An arginine on a helix of the target, a bacterial KTSC domain-containing protein, meets both the heavy and light chains of the starting antibody Fv. All structures and outcomes here are computed predictions, not assay results.

Target sequence: MEKYLNKSGNSGVEAYDIGLDYIKVKFKTSSLIYVYTYKIPGVREVNLMKGLAQQGLGLSTYISQHIKTNFERTE

Starting design: VH: QVQLVQSGAEVKKPGASVKVSCKASGYTFTYNDMHWVRQAPGQGLEWMGEIKPENGKTNYNEKFNTRVTMTRDTSTSTVYMELSSLRSEDTAVYYCVLDIVDENGYLEDYWGQGTTVTVSS VL: DIQLTQSPSFLSASVGDRVTITCSASTSVPFAEWYQQKPGKAPKLLIYTGSKLASGVPSRFSGSGSGTEFTLTISSLQPEDFATYYCHQSQYYPYTFGQGTKLEIK

Backbone model:
Amino acid sequence: MEKYLNKSGNSGVEAYDIGLDYIKVKFKTSSLIYVYTYKIPGVREVNLMKGLAQQGLGLSTYISQHIKTNFERTE
Amino acid sequence: QVQLVQSGAEVKKPGASVKVSCKASGYTFTYNDMHWVRQAPGQGLEWMGEIKPENGKTNYNEKFNTRVTMTRDTSTSTVYMELSSLRSEDTAVYYCVLDIVDENGYLEDYWGQGTTVTVSS
Amino acid sequence: DIQLTQSPSFLSASVGDRVTITCSASTSVPFAEWYQQKPGKAPKLLIYTGSKLASGVPSRFSGSGSGTEFTLTISSLQPEDFATYYCHQSQYYPYTFGQGTKLEIK
Repeated sequence: MEKYLNKSGNSGVEAYDIGLDYIKVKFKTSSLIYVYTYKIPGVREVNLMKGLAQQGLGLSTYISQHIKTNFERTE
Repeated sequence: QVQLVQSGAEVKKPGASVKVSCKASGYTFTYNDMHWVRQAPGQGLEWMGEIKPENGKTNYNEKFNTRVTMTRDTSTSTVYMELSSLRSEDTAVYYCVLDIVDENGYLEDYWGQGTTVTVSS
Repeated sequence: DIQLTQSPSFLSASVGDRVTITCSASTSVPFAEWYQQKPGKAPKLLIYTGSKLASGVPSRFSGSGSGTEFTLTISSLQPEDFATYYCHQSQYYPYTFGQGTKLEIK
């Protein structure tokens, strides 16, 4: 997984992994890896999350405000 | 101040190709996917495809897959859409479109001014 | 491809009216988006992720629905709301739009 840059300094996101049709997110307070896919929550949402992850800013806020629990699975 | 500025209107004959440019400014070009949407006169909106500026990967609407090519030039922050084997039904306004998540987590879209492509015999 | 069908295709209403436009998808989608297009202008995003207002969109606009049935509601129609409205899905390739609803002010 790649380290999240955390430009705000207070994001709960630790790391992420970008694939062809998914993004995996590791949060600082959880042992689980959350898997967001083109199936759930969908293409637009996952592609926006990939951009935010690469920017290092806004990913946690976007998830908490809009995606919420819409992930396909945890690992 | 995000801006998308497209190339000018084009008149083409059937069978020709057209290449429309979209120059982006006011954000970091590689973080957000660029989409192309067209609108025939008096008609609705049609998604043509998208390009990821980071790596140049594309996803095309299968309706256009053999005729459309999208490319980008990261040094000029410009995306290109080329449509080949033009037909009269390709007469439309072509838009480049971008989604940005703002500092508060809200989505905002930006559209180019549109490029009119007219295909006539 | 997921086909989106809007109802009605054409609507005439007065300032202050409550307006509802519906969108039916040929198969289930997680969310719908809504766009507004004024004559001679590019479309503008109103609603995304089913119910979230895009930046700068007035609170009289709201989106709801799930599965295959989605609605856009304007709670009190204003003169500037004269436009064509499109539902959209961008969760499954290819992205698709509804055929549009033209809203005219009486």

That arginine is Arg44. Target residues have no prefix, while H: and L: mark the antibody's heavy and light chains, each numbered sequentially rather than by an antibody scheme. Each trial mutates the reference, the best design so far, and is compared with it.

Q: What does H:Y31R/L:Y48F/L:T49S do to the starting design?

A: It is expected to hurt badly, and no reliable pose emerges. In the reference, H:Tyr31 of CDR-H1 rests against Gln54 and Gln55, framework L:Tyr48 hydrogen-bonds to His66, and L:Thr49 grazes Glu45 and His66. Phenylalanine lacks the hydroxyl for that bond and arginine replaces a ring with a flexible charge, so either could contribute.

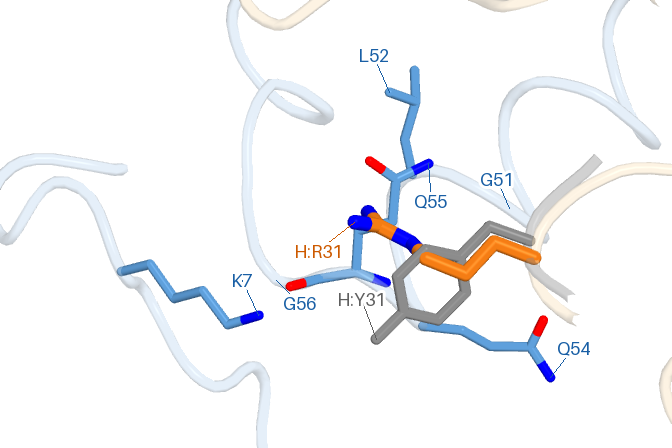
H:Y31R near Gln54 and Gln55, laid onto the reference pose, with the old side chain gray, the new one orange and target residues blue. Dashes in these pictures mark polar contacts in a single prediction; the description keeps to bonds found in a majority of the models.

Q: How does H:G105S/L:S90A/L:Y93R fare?

A: Binding is predicted to diminish sharply, with no dependable pose. H:Gly105 in CDR-H3 ordinarily makes a backbone hydrogen bond to His66. In CDR-L3, L:Ser90 holds Arg44 through backbone and side chain, while L:Tyr93 lies against Tyr38 and Val43. Alanine removes a hydroxyl, and the added arginine may be unwelcome near Arg44.

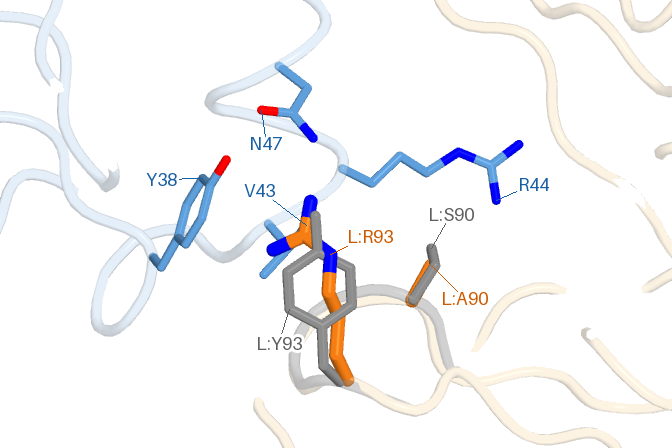
L:Y93R and L:S90A on the reference pose, with Tyr38, Val43 and Arg44.

Q: What about H:E50N/L:T49Y/L:S90Y?

A: This is expected to hurt greatly, leaving the placement uncertain. H:Glu50 only brushes Asn47 in the reference, and L:Thr49 is similarly peripheral. L:Ser90 sits right against Arg44, where a bulky tyrosine plausibly cannot fit, though the trial does not isolate that mutation.

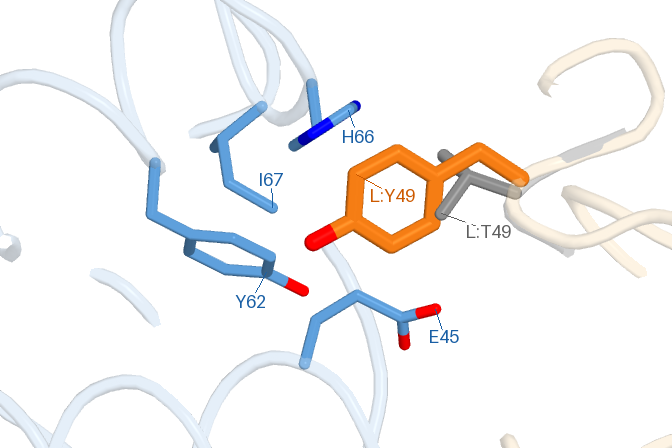
L:T49Y on the reference pose, near Glu45, Tyr62 and His66.

Q: What follows from L:E33F/L:Y48A/L:Y95L?

A: The trio is predicted to diminish binding severely, and the pose is unresolved. Phenylalanine cannot keep the salt bridge between L:Glu33 of CDR-L1 and Arg44. The other mutations remove aromatic rings that lay against His66 and Val43, so several supports may fail together.

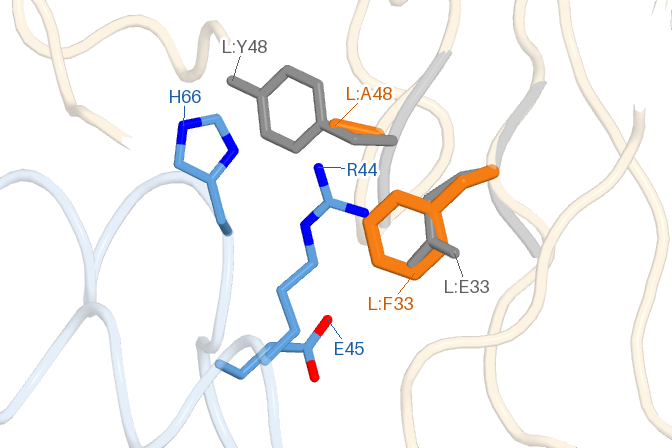
L:E33F and L:Y48A on the reference pose, with Arg44, Glu45 and His66.

Q: How does L:S90D/L:Y95F compare?

A: It is expected to hurt considerably and yields no trustworthy pose. Aspartate might seem a natural partner for Arg44, but it would add negative charge near L:Glu33 and the target's Glu45 while replacing serine's hydroxyl. L:Tyr95, which contacts Val43, loses only its hydroxyl.

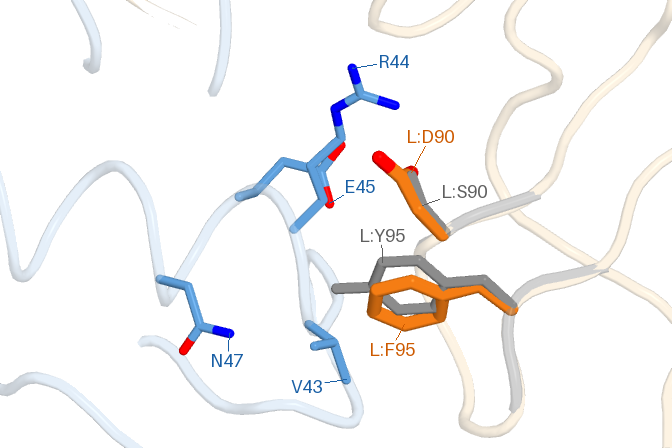
L:S90D and L:Y95F on the reference pose, among Val43, Arg44, Glu45 and Asn47.

Q: What happens with H:K52V/L:P30K?

A: Predicted binding is essentially unchanged, and the reference stays. H:Lys52 in CDR-H2 hydrogen-bonded to Asn47, whereas valine makes no lasting contact. L:Lys30 reaches Asn70 with a hydrogen bond, where proline only skimmed Lys39 and Pro41. Bonds around Arg44 also rearrange, and gains and losses seem to cancel.

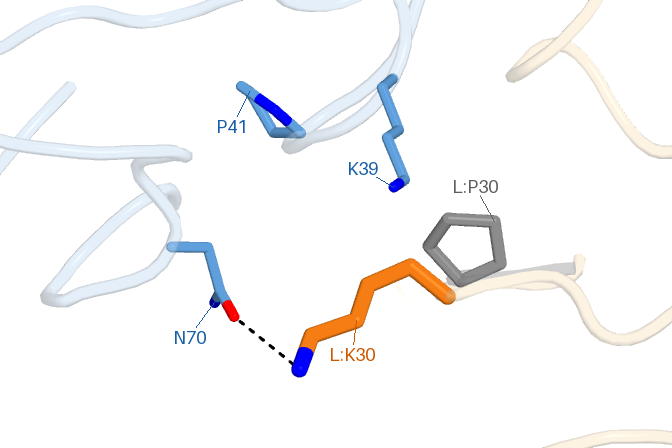
L:P30K with Lys39, Pro41 and Asn70.

Q: What is the effect of H:N32F/H:N104D/H:D109T?

A: It is predicted to boost binding and becomes the reference. H:Asn32 hardly reached Gln55, but phenylalanine settles against Leu48 and Gly51, where the lack of a side chain can leave room for a ring. This nonpolar contact is the likeliest explanation, since H:Asp104 stays marginal near Thr61 and Gln65 and H:Thr109 makes no steady contact. The hydrogen bond from L:Tyr35 to Arg44 is lost.

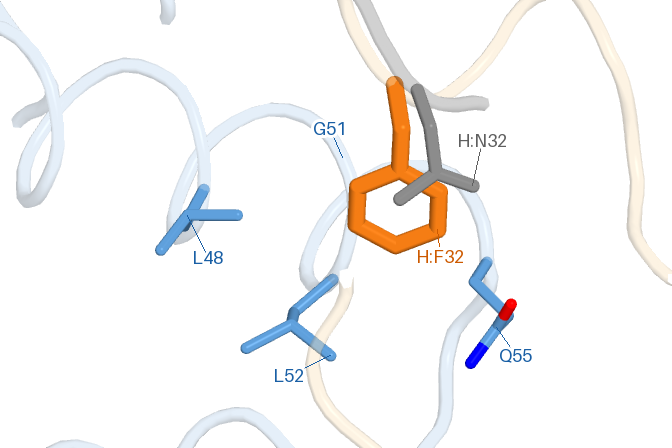
H:N32F with Leu48, Gly51, Leu52 and Gln55.

Q: How does H:D99R/L:E33P/L:Y48W fare?

A: It is expected to hurt heavily, with no credible pose. H:Asp99 and L:Glu33 both form salt bridges with Arg44 in the reference. The mutations remove both acids and put a positive charge in place of one, probably repelling Arg44. Tryptophan may also crowd His66.

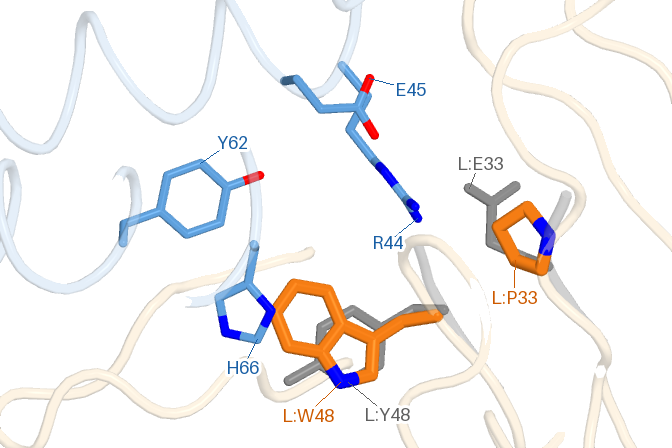
L:Y48W and L:E33P on the reference pose, with Arg44, Glu45, Tyr62 and His66.

Q: What about H:D99N/H:D104F/L:Y92H?

A: Little change in binding is predicted, so the reference stands. H:Asn99 still touches Arg44 without a salt bridge, suggesting that this charge is dispensable while L:Glu33 remains. H:Phe104 stays peripheral. L:His92 gives up tyrosine's packing and hydrogen bond at Lys39, perhaps offset by a new bond from L:Tyr93 to Asn47.

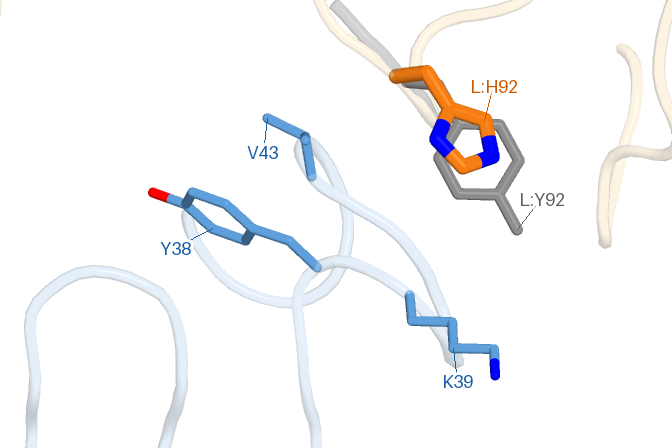
L:Y92H with Tyr38, Lys39 and Val43.

Q: What does H:D33P/L:K52S/L:Y95F do?

A: It is expected to help, and all three mutations carry forward. H:Pro33 leans on Asn47 where aspartate hydrogen-bonded to it. In CDR-L2, L:Ser52 hydrogen-bonds to His66, which lysine merely lay against. L:Phe95 keeps the Val43 contact, hinting that L:S90D was the earlier problem. Elsewhere, L:Thr49 gains a bond to Glu45, L:Phe31 meets Pro41, and H:Lys52 switches from Asn47 to Tyr38. The credit cannot be divided.

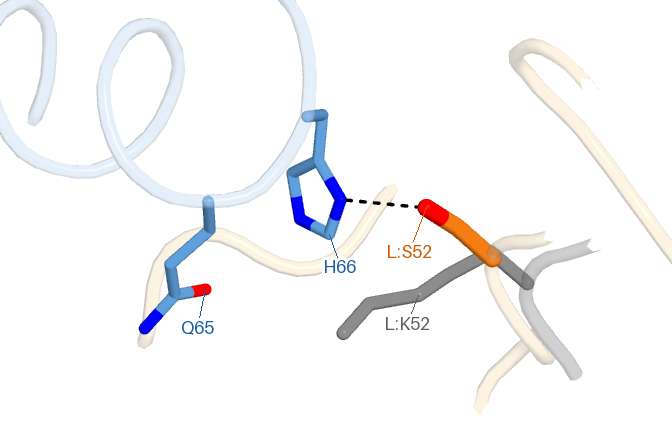
L:K52S with Gln65 and His66.

Q: What comes of H:F32N/L:S52K?

A: Restoring these starting residues is predicted to diminish binding greatly. H:Asn32 only grazes Leu48 and Gln55, and L:Lys52 touches His66 without bonding. The hydrogen bonds from L:Tyr48 to His66 and L:Thr49 to Glu45 also disappear. This supports the phenylalanine and serine as a pair without separating their contributions.

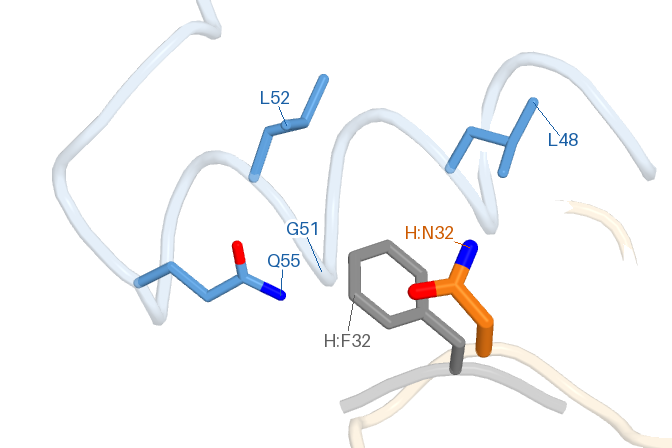
H:F32N with Leu48, Gly51, Leu52 and Gln55.

Q: How does H:T109W/L:F31Q/L:T49N compare?

A: It is expected to hurt. H:Trp109 gains packing against Arg44, but L:Gln31 trades a ring touching Pro41, Glu45 and Asn70 for a hydrogen bond to Glu45. L:Asn49 loses threonine's bond to Glu45 and close fit against His66, and L:Ser52 releases His66. The new contacts apparently do not repay those losses.

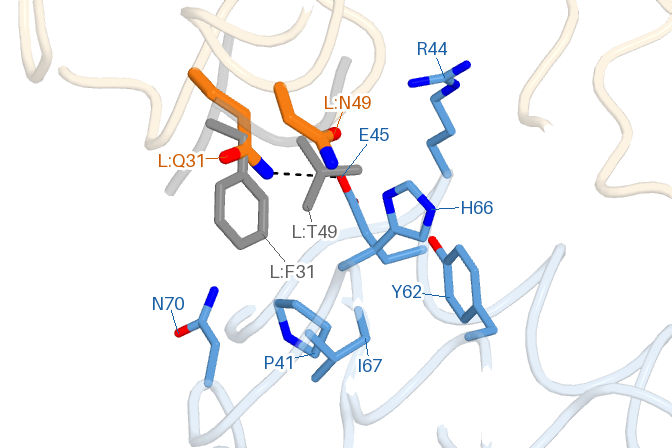
L:T49N and L:F31Q with Pro41, Glu45, His66 and Asn70.

Q: What happens with H:L107I/L:P30A/L:S90T?

A: Binding is predicted to diminish steeply, and no pose is convincing. The changes look mild, but H:Leu107 fits against Leu48, L:Pro30 against Pro41 and L:Ser90 against Arg44. Isoleucine and threonine branch close to the backbone, which may disturb snug fits. Every replacement of L:Ser90 has accompanied a large predicted loss, though never as a lone mutation.

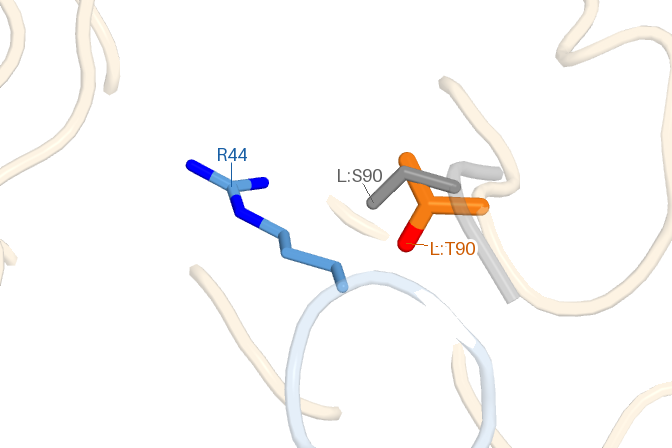
L:S90T on the reference pose, beside Arg44.

Q: What is the effect of H:I100L/H:Y106D?

A: The pair is expected to help and becomes the reference. Before and after, these CDR-H3 positions make only glancing contact, the first with Leu48 and the second with Gln65 and His66. The contacts do not explain the gain.

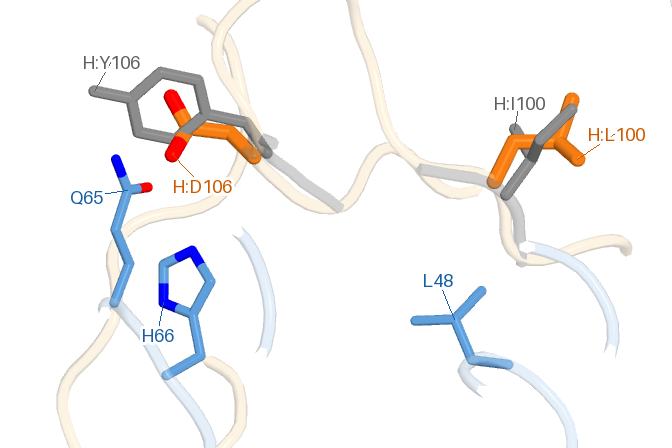
H:Y106D and H:I100L with Leu48, Gln65 and His66.

Q: What does H:Y31Q/L:E33R do?

A: It is expected to hurt substantially, and the antibody adopts a different pose. H:Gln31 makes a backbone hydrogen bond to Gln54 in place of tyrosine's packing. L:Arg33 leaves Arg44 to touch Leu20 and form a salt bridge with Asp21. Repulsion from Arg44 plausibly drives the move.

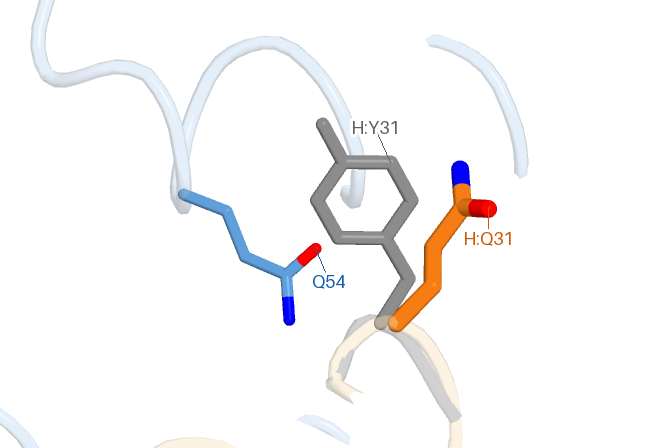
H:Y31Q beside Gln54, with the old binder laid onto the new pose.

The best design overall carries H:N32F/H:D33P/H:I100L/H:N104D/H:Y106D/H:D109T/L:K52S/L:Y95F. It has a confidently modelled interface and is predicted to bind far better than the start.

Final design: VH: QVQLVQSGAEVKKPGASVKVSCKASGYTFTYFPMHWVRQAPGQGLEWMGEIKPENGKTNYNEKFNTRVTMTRDTSTSTVYMELSSLRSEDTAVYYCVLDLVDEDGDLETYWGQGTTVTVSS VL: DIQLTQSPSFLSASVGDRVTITCSASTSVPFAEWYQQKPGKAPKLLIYTGSSLASGVPSRFSGSGSGTEFTLTISSLQPEDFATYYCHQSQYYPFTFGQGTKLEIK

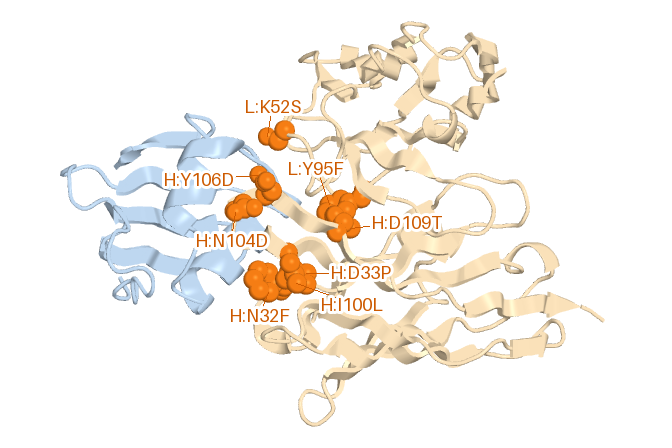
The final complex, with the target pale blue, the binder pale orange and side chains that differ from the start as orange spheres.

Because mutations came in groups, the preferences at individual positions are inferences. At Arg44, the predictions favor an acid, L:Glu33, and a small hydrogen-bonding L:Ser90, while H:Asp99 appears to tolerate a neutral amide. Around Leu48, Gly51 and Leu52 they favor nonpolar side chains: H:Phe32, H:Val101 and H:Leu107. His66 suits hydrogen-bond partners, namely L:Tyr48, L:Ser52 and the H:Gly105 backbone, with L:Thr49 alongside bonding to Glu45. Rings suit the surrounding surface, with H:Tyr31 at Gln54 and Gln55, L:Phe31 at Pro41, and L:Tyr93 and L:Phe95 at Val43. The predictions argue against positive charge facing Arg44, replacing L:Ser90 or L:Tyr48, and trading a well-seated ring for a polar side chain just to gain a hydrogen bond.